# Designing a nanobody against a DUF2147 protein

The target is a DUF2147 domain-containing protein from Bacteroidota.

Target sequence: MKKIALTLLMAAMCSFYVTAQSSITGIWNTEDDNTDIEIYQDNDVLMGKVHSSDNEKVKLGSLILKDLKESDEVYKGKIYATKRKEWYDVEITPKGDKLDLKIDAGLVSKSLTWNKVNK

Starting nanobody, numbered sequentially like the target: QVQLVETGGGSVQAGDSLTLSCAASERTSSLYSVGWYRQVPGKEREPVAALNDNDVTTNYADSVEGRFTISRDNAKNTMYLRMSSLKPEDTAVYYCAALIHYSVGNFEMYWGQGTQVTVSS

Predicted starting complex, target first:
Amino acid sequence: MKKIALTLLMAAMCSFYVTAQSSITGIWNTEDDNTDIEIYQDNDVLMGKVHSSDNEKVKLGSLILKDLKESDEVYKGKIYATKRKEWYDVEITPKGDKLDLKIDAGLVSKSLTWNKVNK
Amino acid sequence: QVQLVETGGGSVQAGDSLTLSCAASERTSSLYSVGWYRQVPGKEREPVAALNDNDVTTNYADSVEGRFTISRDNAKNTMYLRMSSLKPEDTAVYYCAALIHYSVGNFEMYWGQGTQVTVSS
């Protein structure tokens, strides 16, 4: 009785941890100046910050993505335009070792692809 | 750094056609995604038409689909909005726009100064 209950509790805890992981968390290479972005969990949303870059003008730790939430197998949130100091809508679609990003400004949009680091 | 200049606006009658032009100061490789927006005084600027991702995708607002055509001529660094079957509801200031991505965190939406289109009944 006690051994079975403990085993079920351990399995439930492992399952919860696995289901809390997002498919887009991790380090992603943008190819722009060999800049890597870390996507991480912050409470109930995902955020993205500069992890590393070959561009001296890029400030490490700068927030680039915010408030990403999963909806219908995509992640929707904001991406930062540093020069204009503005946030634009972004849609992120995970594709295995790639992320397809769509920056949306109404009907005008721009598509980008980021690659998983550690491959 | 990118300059967009609209021309071709004016006053026309309902049912008429009008073509807007937008000259760009940069070559087309920097303008993969471009569009037209319009604004009626006291209302938010609204999208009208777009050519996205090097013309792979063309989109129109529901209110203009079938009547308006967006195109561009890369040799002239010029984008166009051909408007046909114009209605009084199309009266607005029309803006050319480009979304340019330079690098991560360094992208911008560029706007022209606008051109007035007035459609009388």
């Amino acid at each position: 009785m006690k051994k079975i209950a403990l085993t079920l509790l351990m399995a439930a805890m492992c399952s919860f941890y696995v289901t809390a992981q997002s498919s887009i968390t991790g380090i992603w290479n943008t190819e722009d100046d060999n800049t890597d972005i870390e996507i991480y969990q912050d409470n109930d949303v995902l955020m993205g910050k500069v992890h590393s870059s070959d561009n001296e003008k890029v400030k490490l730790g700068s927030l680039i993505l915010k408030d990403l939430k999963e909806s219908d197998e995509v992640y929707k949130g904001k991406i930062y335009a540093t020069k204009r100091k503005e946030w634009y809508d972004v849609e992120i679609t995970p594709k295995g070792d790639k992320l397809d990003l769509k920056i949306d400004a109404g009907l005008v949009s721009k598509s980008l692809t980021w690659n998983k680091v550690n491959k | 750094q990118v300059q967009l200049v609209e021309t071709g606006g004016g006053s026309v009658q309902a049912g008429d056609s009008l073509t807007l032009s937008c000259a760009a100061s940069e070559r087309t490789s920097s303008l993969y995604s471009v569009g037209w927006y319009r604004q009626v005084p006291g209302k938010e600027r609204e999208p009208v038409a777009a050519l996205n991702d090097n013309d792979v995708t063309t989109n129109y607002a529901d209110s203009v689909e079938g009547r308006f055509t967006i195109s561009r001529d890369n040799a002239k660094n010029t984008m166009y909005l051909r408007m046909s079957s114009l209605k009084p509801e199309d009266t607005a200031v029309y803006y050319c726009a480009a979304l340019i991505h330079y690098s991560v965190g360094n992208f911008e939406m560029y706007w022209g100064q606008g051109t007035q289109v007035t459609v009388s009944s």

Every structure and binding outcome here comes from computation, not experiment.

## Round 1: H101L

Calculations indicate that H101L strongly disfavors complex formation relative to the reference, meaning the best design so far. In the binder's CDR3 loop, His101 hydrogen-bonds to target Asp32 and rests against Lys110 and Leu112. The variant cannot be placed reliably, perhaps because leucine offers neither a hydrogen-bond donor nor a flat ring.

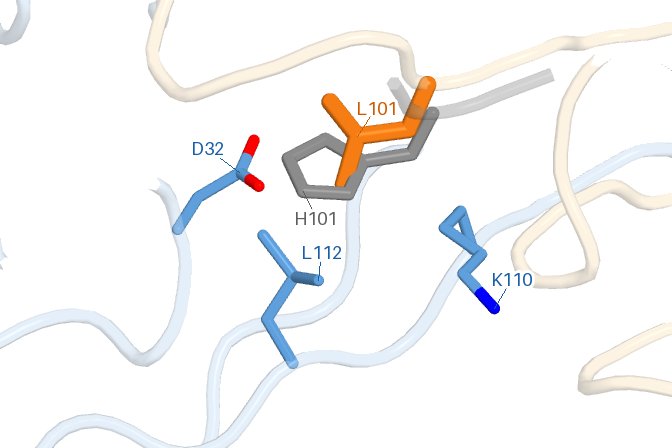
H101L near target Asp32, Lys110 and Leu112, with the old side chain gray, the new one orange and target residues blue. Dashes in these pictures mark polar contacts in a single prediction; some don't hold up in repeat predictions, and the text doesn't count them.

## Round 2: S33G, D55F, M109F

These mutations yield a binder predicted to grip far less firmly than the reference. Ser33 in CDR1 hydrogen-bonds to the backbone of target Ser109, which glycine's lone hydrogen cannot do. Asp55 in CDR2 has no consistent partner, while Met109 in CDR3 lies against target Ala105 and Val108. Without a dependable model, no single mutation can be blamed.

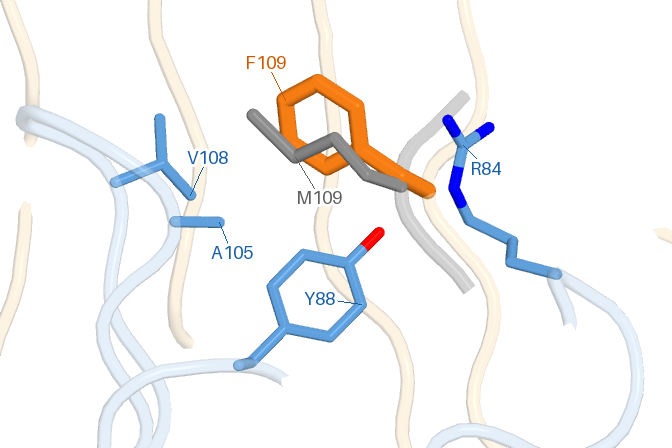
M109F beside target Arg84, Tyr88, Ala105 and Val108.

## Round 3: S103Y, V104A, F107W

Think of this CDR3 trio as a large predicted downgrade. In the reference, Ser103 touches target Asp32, Val104 meets Thr30, Ile37 and Ile64, and Phe107 nestles among Ile79, Tyr80, Ala81, Tyr88 and Ile103. The variant's placement is uncertain; crowding by the larger rings and lost packing at 104 are both possible causes.

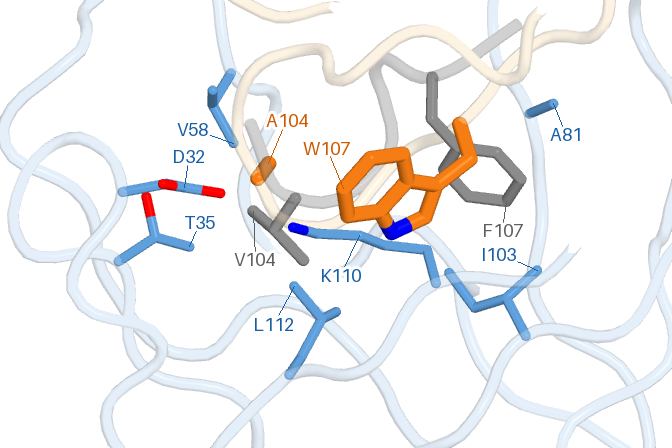
F107W and V104A with target Asp32, Thr35, Ala81 and Ile103.

## Round 4: N52V, S103N, F107L

This variant's predicted affinity comes out far behind the reference. Asn52 in CDR2 hydrogen-bonds to target Leu107 and Ser109, using an amide that valine lacks. Meanwhile, binder position 103 grows and position 107 loses its ring. No convincing complex emerges, and the three effects cannot be separated.

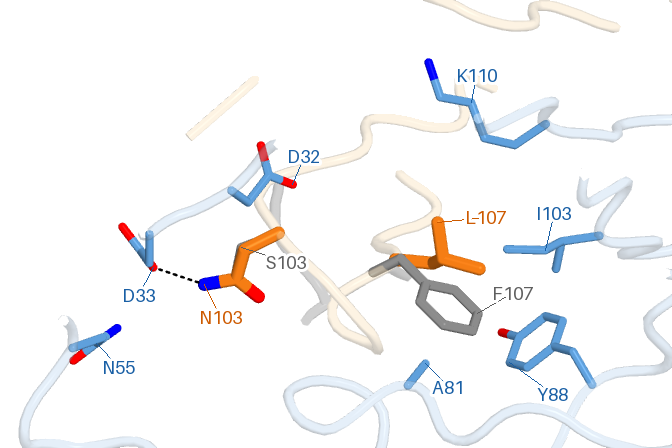
F107L and S103N with target Asp32, Ala81, Tyr88 and Ile103.

## Round 5: M109I

The modelled interface after M109I is plausibly less stable. Binder Met109 contacts target Ala105 and Val108, and its backbone hydrogen-bonds to Arg84. Isoleucine gives no trustworthy arrangement. It is also hydrophobic, but branching next to the backbone and a shorter reach may suit this spot poorly.

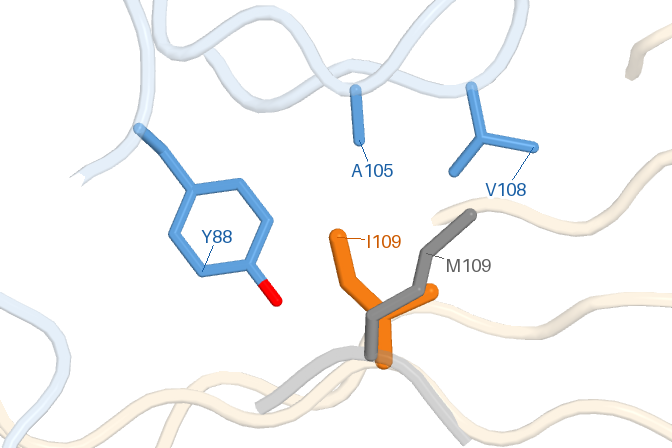
M109I beside target Tyr88, Ala105 and Val108.

## Round 6: G105A

Calculations indicate that G105A disfavors binding. Gly105 in CDR3 forms backbone hydrogen bonds with target Thr82. Alanine keeps them, and binder Asn106 gains contact with target Lys83, so the contacts do not explain the decline. The loop may need a backbone shape that glycine adopts more easily.

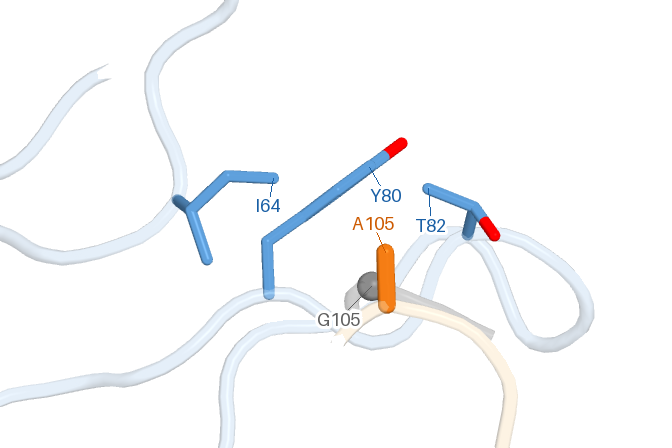
G105A near target Ile64, Tyr80 and Thr82.

## Round 7: S103I

S103I yields a binder expected to hold the target much more loosely. Binder Ser103 sits against target Asp32, and the isoleucine variant has no reliable bound structure. A bulky, nonpolar side chain is probably a poor neighbor for that carboxylate.

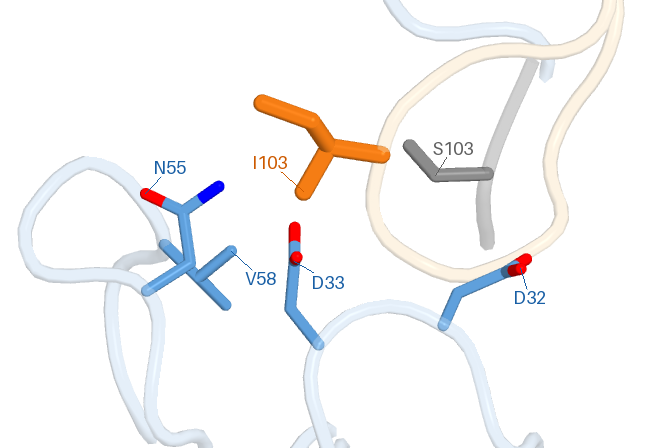
S103I near target Asp32, Asp33, Asn55 and Val58.

## Round 8: N52A, E108G, M109F

Think of this combination as a large predicted upgrade; all three mutations enter the new reference. Binder Phe109 keeps methionine's contacts and adds packing and a backbone hydrogen bond with target Tyr88. Ala52 gives up asparagine's hydrogen bonds, and Gly108 loses glutamate's salt bridge to target Lys83, only grazing Arg84 and Tyr88.

Elsewhere, the backbone of binder Leu31 hydrogen-bonds to target Lys110, and Ser33 settles against Val108 and Ser109. Binder Tyr37 loses its hold on Ala105 and Val108, and Ala50 leaves Val108. Better aromatic packing may outweigh the lost polar contacts, but M109F also appears in round 2 and cannot take sole credit.

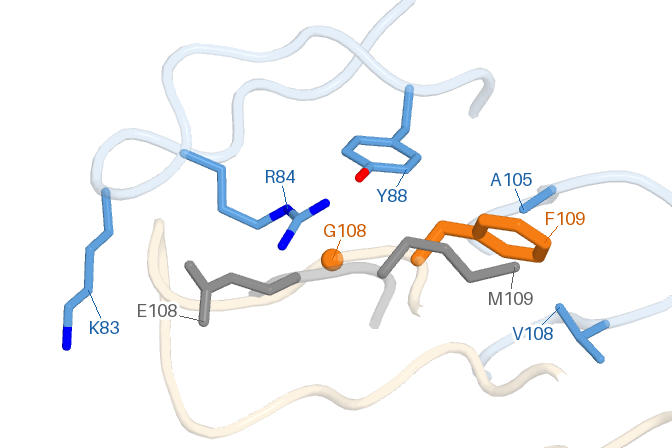
M109F and E108G with target Lys83, Arg84, Tyr88, Ala105 and Val108.

## Round 9: V34E, G105L, Y110M

The computed affinity of this variant falls far short of the reference. Glu34 in CDR1, like valine, only brushes target Val108, but brings a charge toward it. Met110 in CDR3 preserves tyrosine's contact with target Arg84. Binder Leu105 reaches target Val58 and Ile64 and keeps backbone bonding to Thr82, but not to Lys83; the Leu31 bond to target Lys110 also disappears. New hydrophobic contacts apparently fail to compensate, though the culprit is unresolved.

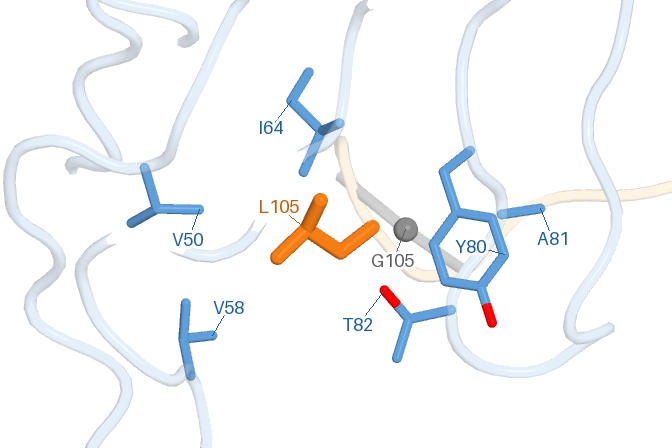
G105L among target Val58, Ile64, Tyr80 and Thr82.

## Round 10: L99F, V104S, G108R

After these CDR3 mutations, the predicted interface is plausibly far less stable. Binder Leu99 fits against target Tyr88, Ile103, Ala105 and the strand from Val108 to Lys110, where phenylalanine may be too large. Ser104 shrinks the side chain facing target Thr30 and Asp32, and Arg108 brings positive charge near Arg84. With no credible model, each explanation remains tentative.

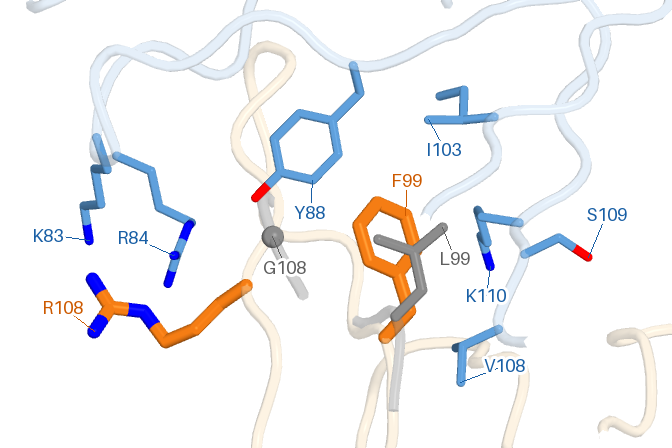
L99F and G108R with target Arg84, Tyr88, Ile103 and Lys110.

## Round 11: S33L

Calculations indicate that S33L weighs heavily against complex formation. Binder Ser33 lies close to target Val108 and Ser109, hydrogen-bonding to the latter's backbone. The variant finds no well-defined position, probably because leucine removes the hydroxyl and adds bulk in a tight space.

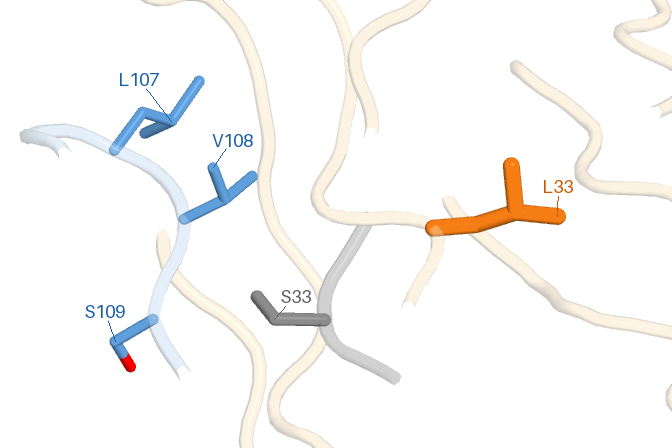
S33L, laid onto the earlier design's pose, beside target Leu107, Val108 and Ser109.

## Round 12: F107Y

F107Y yields a binder with a much weaker predicted grip. Binder Phe107 occupies the largely hydrophobic patch around target Ile79, Ala81, Tyr88 and Ile103. Tyrosine adds only a hydroxyl, yet the complex can no longer be modelled convincingly. The patch may offer that group neither room nor a partner.

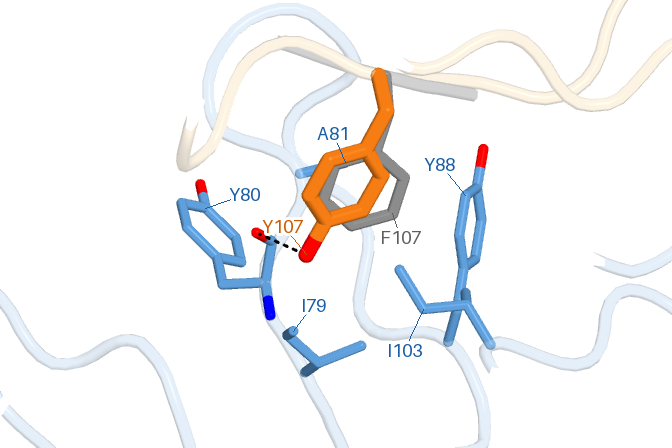
F107Y among target Ile79, Tyr80, Ala81, Tyr88 and Ile103.

## Round 13: V34L, A97L, L99E

Think of these mutations as a steep downgrade to computed binding. Binder Val34 and Ala97, the latter in CDR3, only skim target Val108, and both grow. Glu99 puts a charge where leucine meets target Ile103, Ala105 and Val108. Burying it is likely costly, but no variant isolates it and the bound arrangement is unresolved.

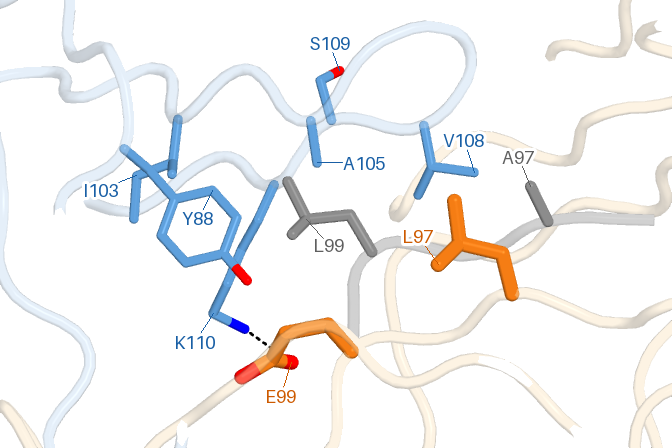
L99E and A97L with target Tyr88, Ile103, Ala105 and Val108.

## Round 14: F107V

The predicted affinity of F107V trails the reference by a wide margin, and its placement is doubtful. Valine is hydrophobic but probably too short to span target Ile79, Tyr88 and Ile103 as binder Phe107 does. Together with round 12, this suggests that the patch selects for both size and nonpolar character.

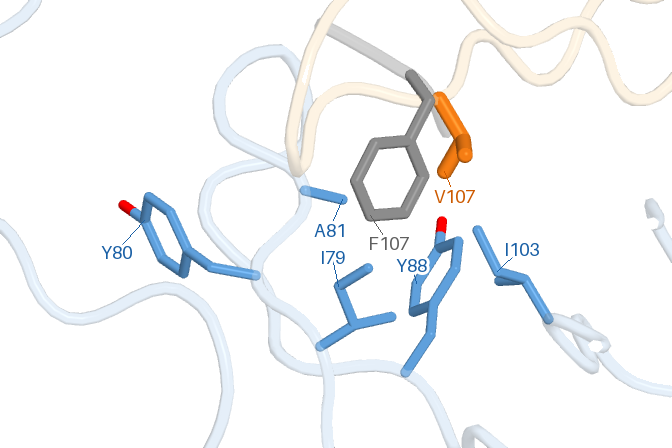
F107V among target Ile79, Tyr80, Ala81, Tyr88 and Ile103.

## Round 15: D53P

With D53P, the computed interface is plausibly much less stable. In the reference, Asp53 in CDR2 forms a salt bridge with target Lys110 and hydrogen-bonds to the Ser111 backbone. Proline makes no lasting contact, and framework Tyr37 loses its bond to the backbone of target Leu107. The missing carboxylate is a likely cause, and proline may also distort the loop.

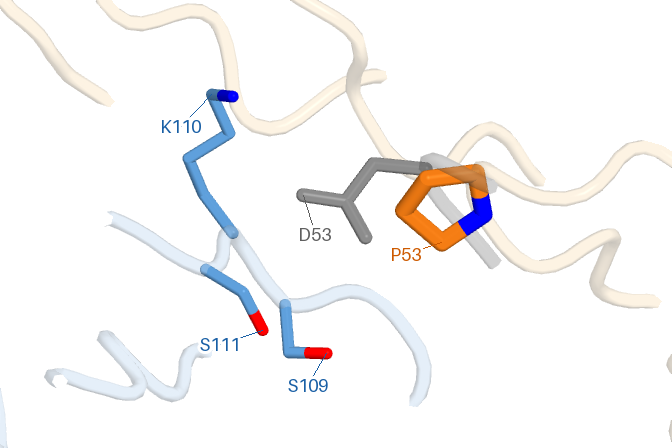
D53P near target Ser109, Lys110 and Ser111.

## Round 16: H101Y

Calculations indicate that H101Y favors complex formation, and it joins the reference. By this stage, binder His101 touches target Lys110 and Leu112 but no longer bonds to Asp32. Tyrosine keeps those contacts, restores the hydrogen bond and adds packing against target Asp32 and Ile103. Binder Tyr110 also gains a hydrogen bond to target Arg84. A longer ring with a polar tip seems to supply what leucine lacks in round 1.

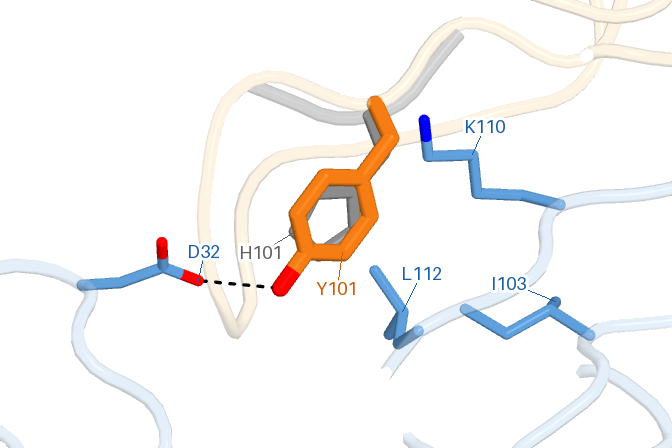
H101Y beside target Asp32, Ile103, Lys110 and Leu112.

## Round 17: L31F, F107S, G108N

This set yields a binder predicted to hold on far less firmly, with no reliable structure. Binder Leu31 contacts target Lys110 through its backbone, and Gly108 scarcely reaches Arg84 and Tyr88; both become bulkier. Ser107 removes the ring from the hydrophobic patch, making it the leading suspect given rounds 12 and 14.

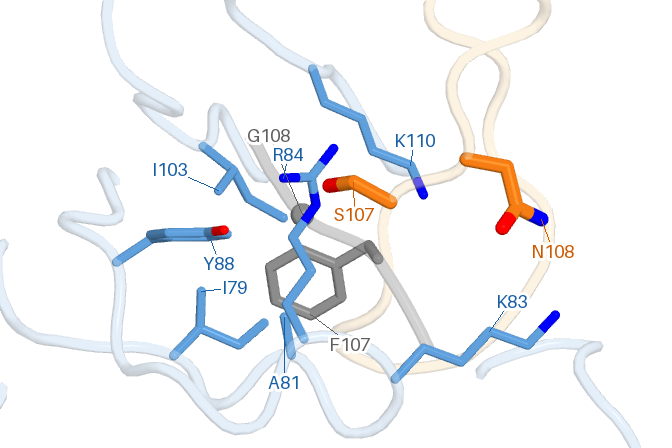
F107S and G108N with target Ile79, Arg84, Tyr88 and Ile103.

## Round 18: D53L, A97V, S103V

Think of this trio as a major downgrade in predicted binding. Binder Leu53 loses aspartate's links to target Lys110 and Ser111. Val97 packs more fully against target Val108, and Val103 still touches Asp32. Binder Tyr32 gains contact with Lys110, but Leu31 loses its bond there and Ser33 loses its packing. The parallel with round 15 points to the missing aspartate, without isolating it.

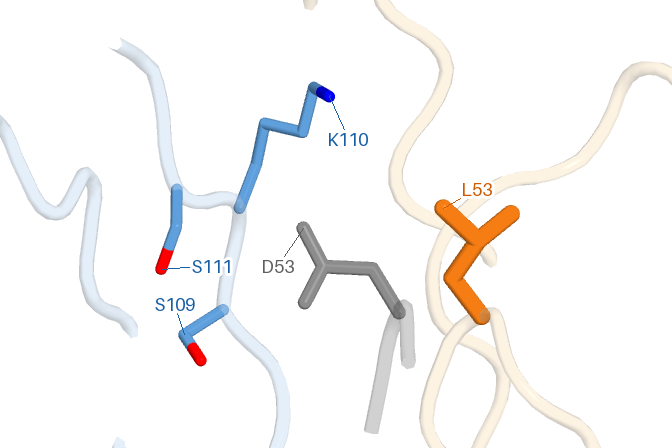
D53L near target Ser109, Lys110 and Ser111.

## What this target wants from a binder

The best design carries N52A, H101Y, E108G and M109F. It is predicted to bind far better than the starting nanobody, with a confidently modelled interface.

Final sequence: QVQLVETGGGSVQAGDSLTLSCAASERTSSLYSVGWYRQVPGKEREPVAALADNDVTTNYADSVEGRFTISRDNAKNTMYLRMSSLKPEDTAVYYCAALIYYSVGNFGFYWGQGTQVTVSS

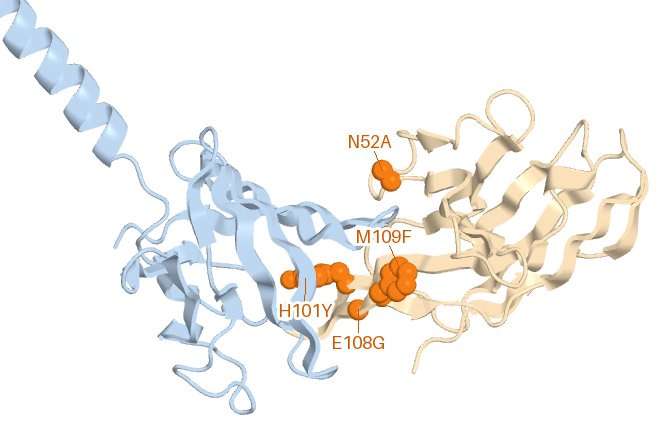
The final complex, with the target pale blue, the binder pale orange and side chains that differ from the start as orange spheres.

The predictions favor a hydrophobic CDR3 core: Phe107 against target Ile79, Ala81, Tyr88 and Ile103, flanked by Leu99 and Phe109, which cover Ala105 and Val108. Phe109 is supported only in combination with Ala52 and Gly108. At binder position 101, they favor tyrosine, whose ring meets target Lys110 and Leu112 while its hydroxyl can reach Asp32.

Around this core, they favor small or polar binder residues: Ser33 against the target Ser109 backbone, Asp53 paired with Lys110, Ser103 beside Asp32, and Gly105 for backbone bonding to Thr82 and Lys83. They argue against replacing Phe107, putting bulky hydrophobic side chains at 33 or 103, removing the carboxylate at 53, enlarging Gly105, or using leucine at 101 or isoleucine at 109.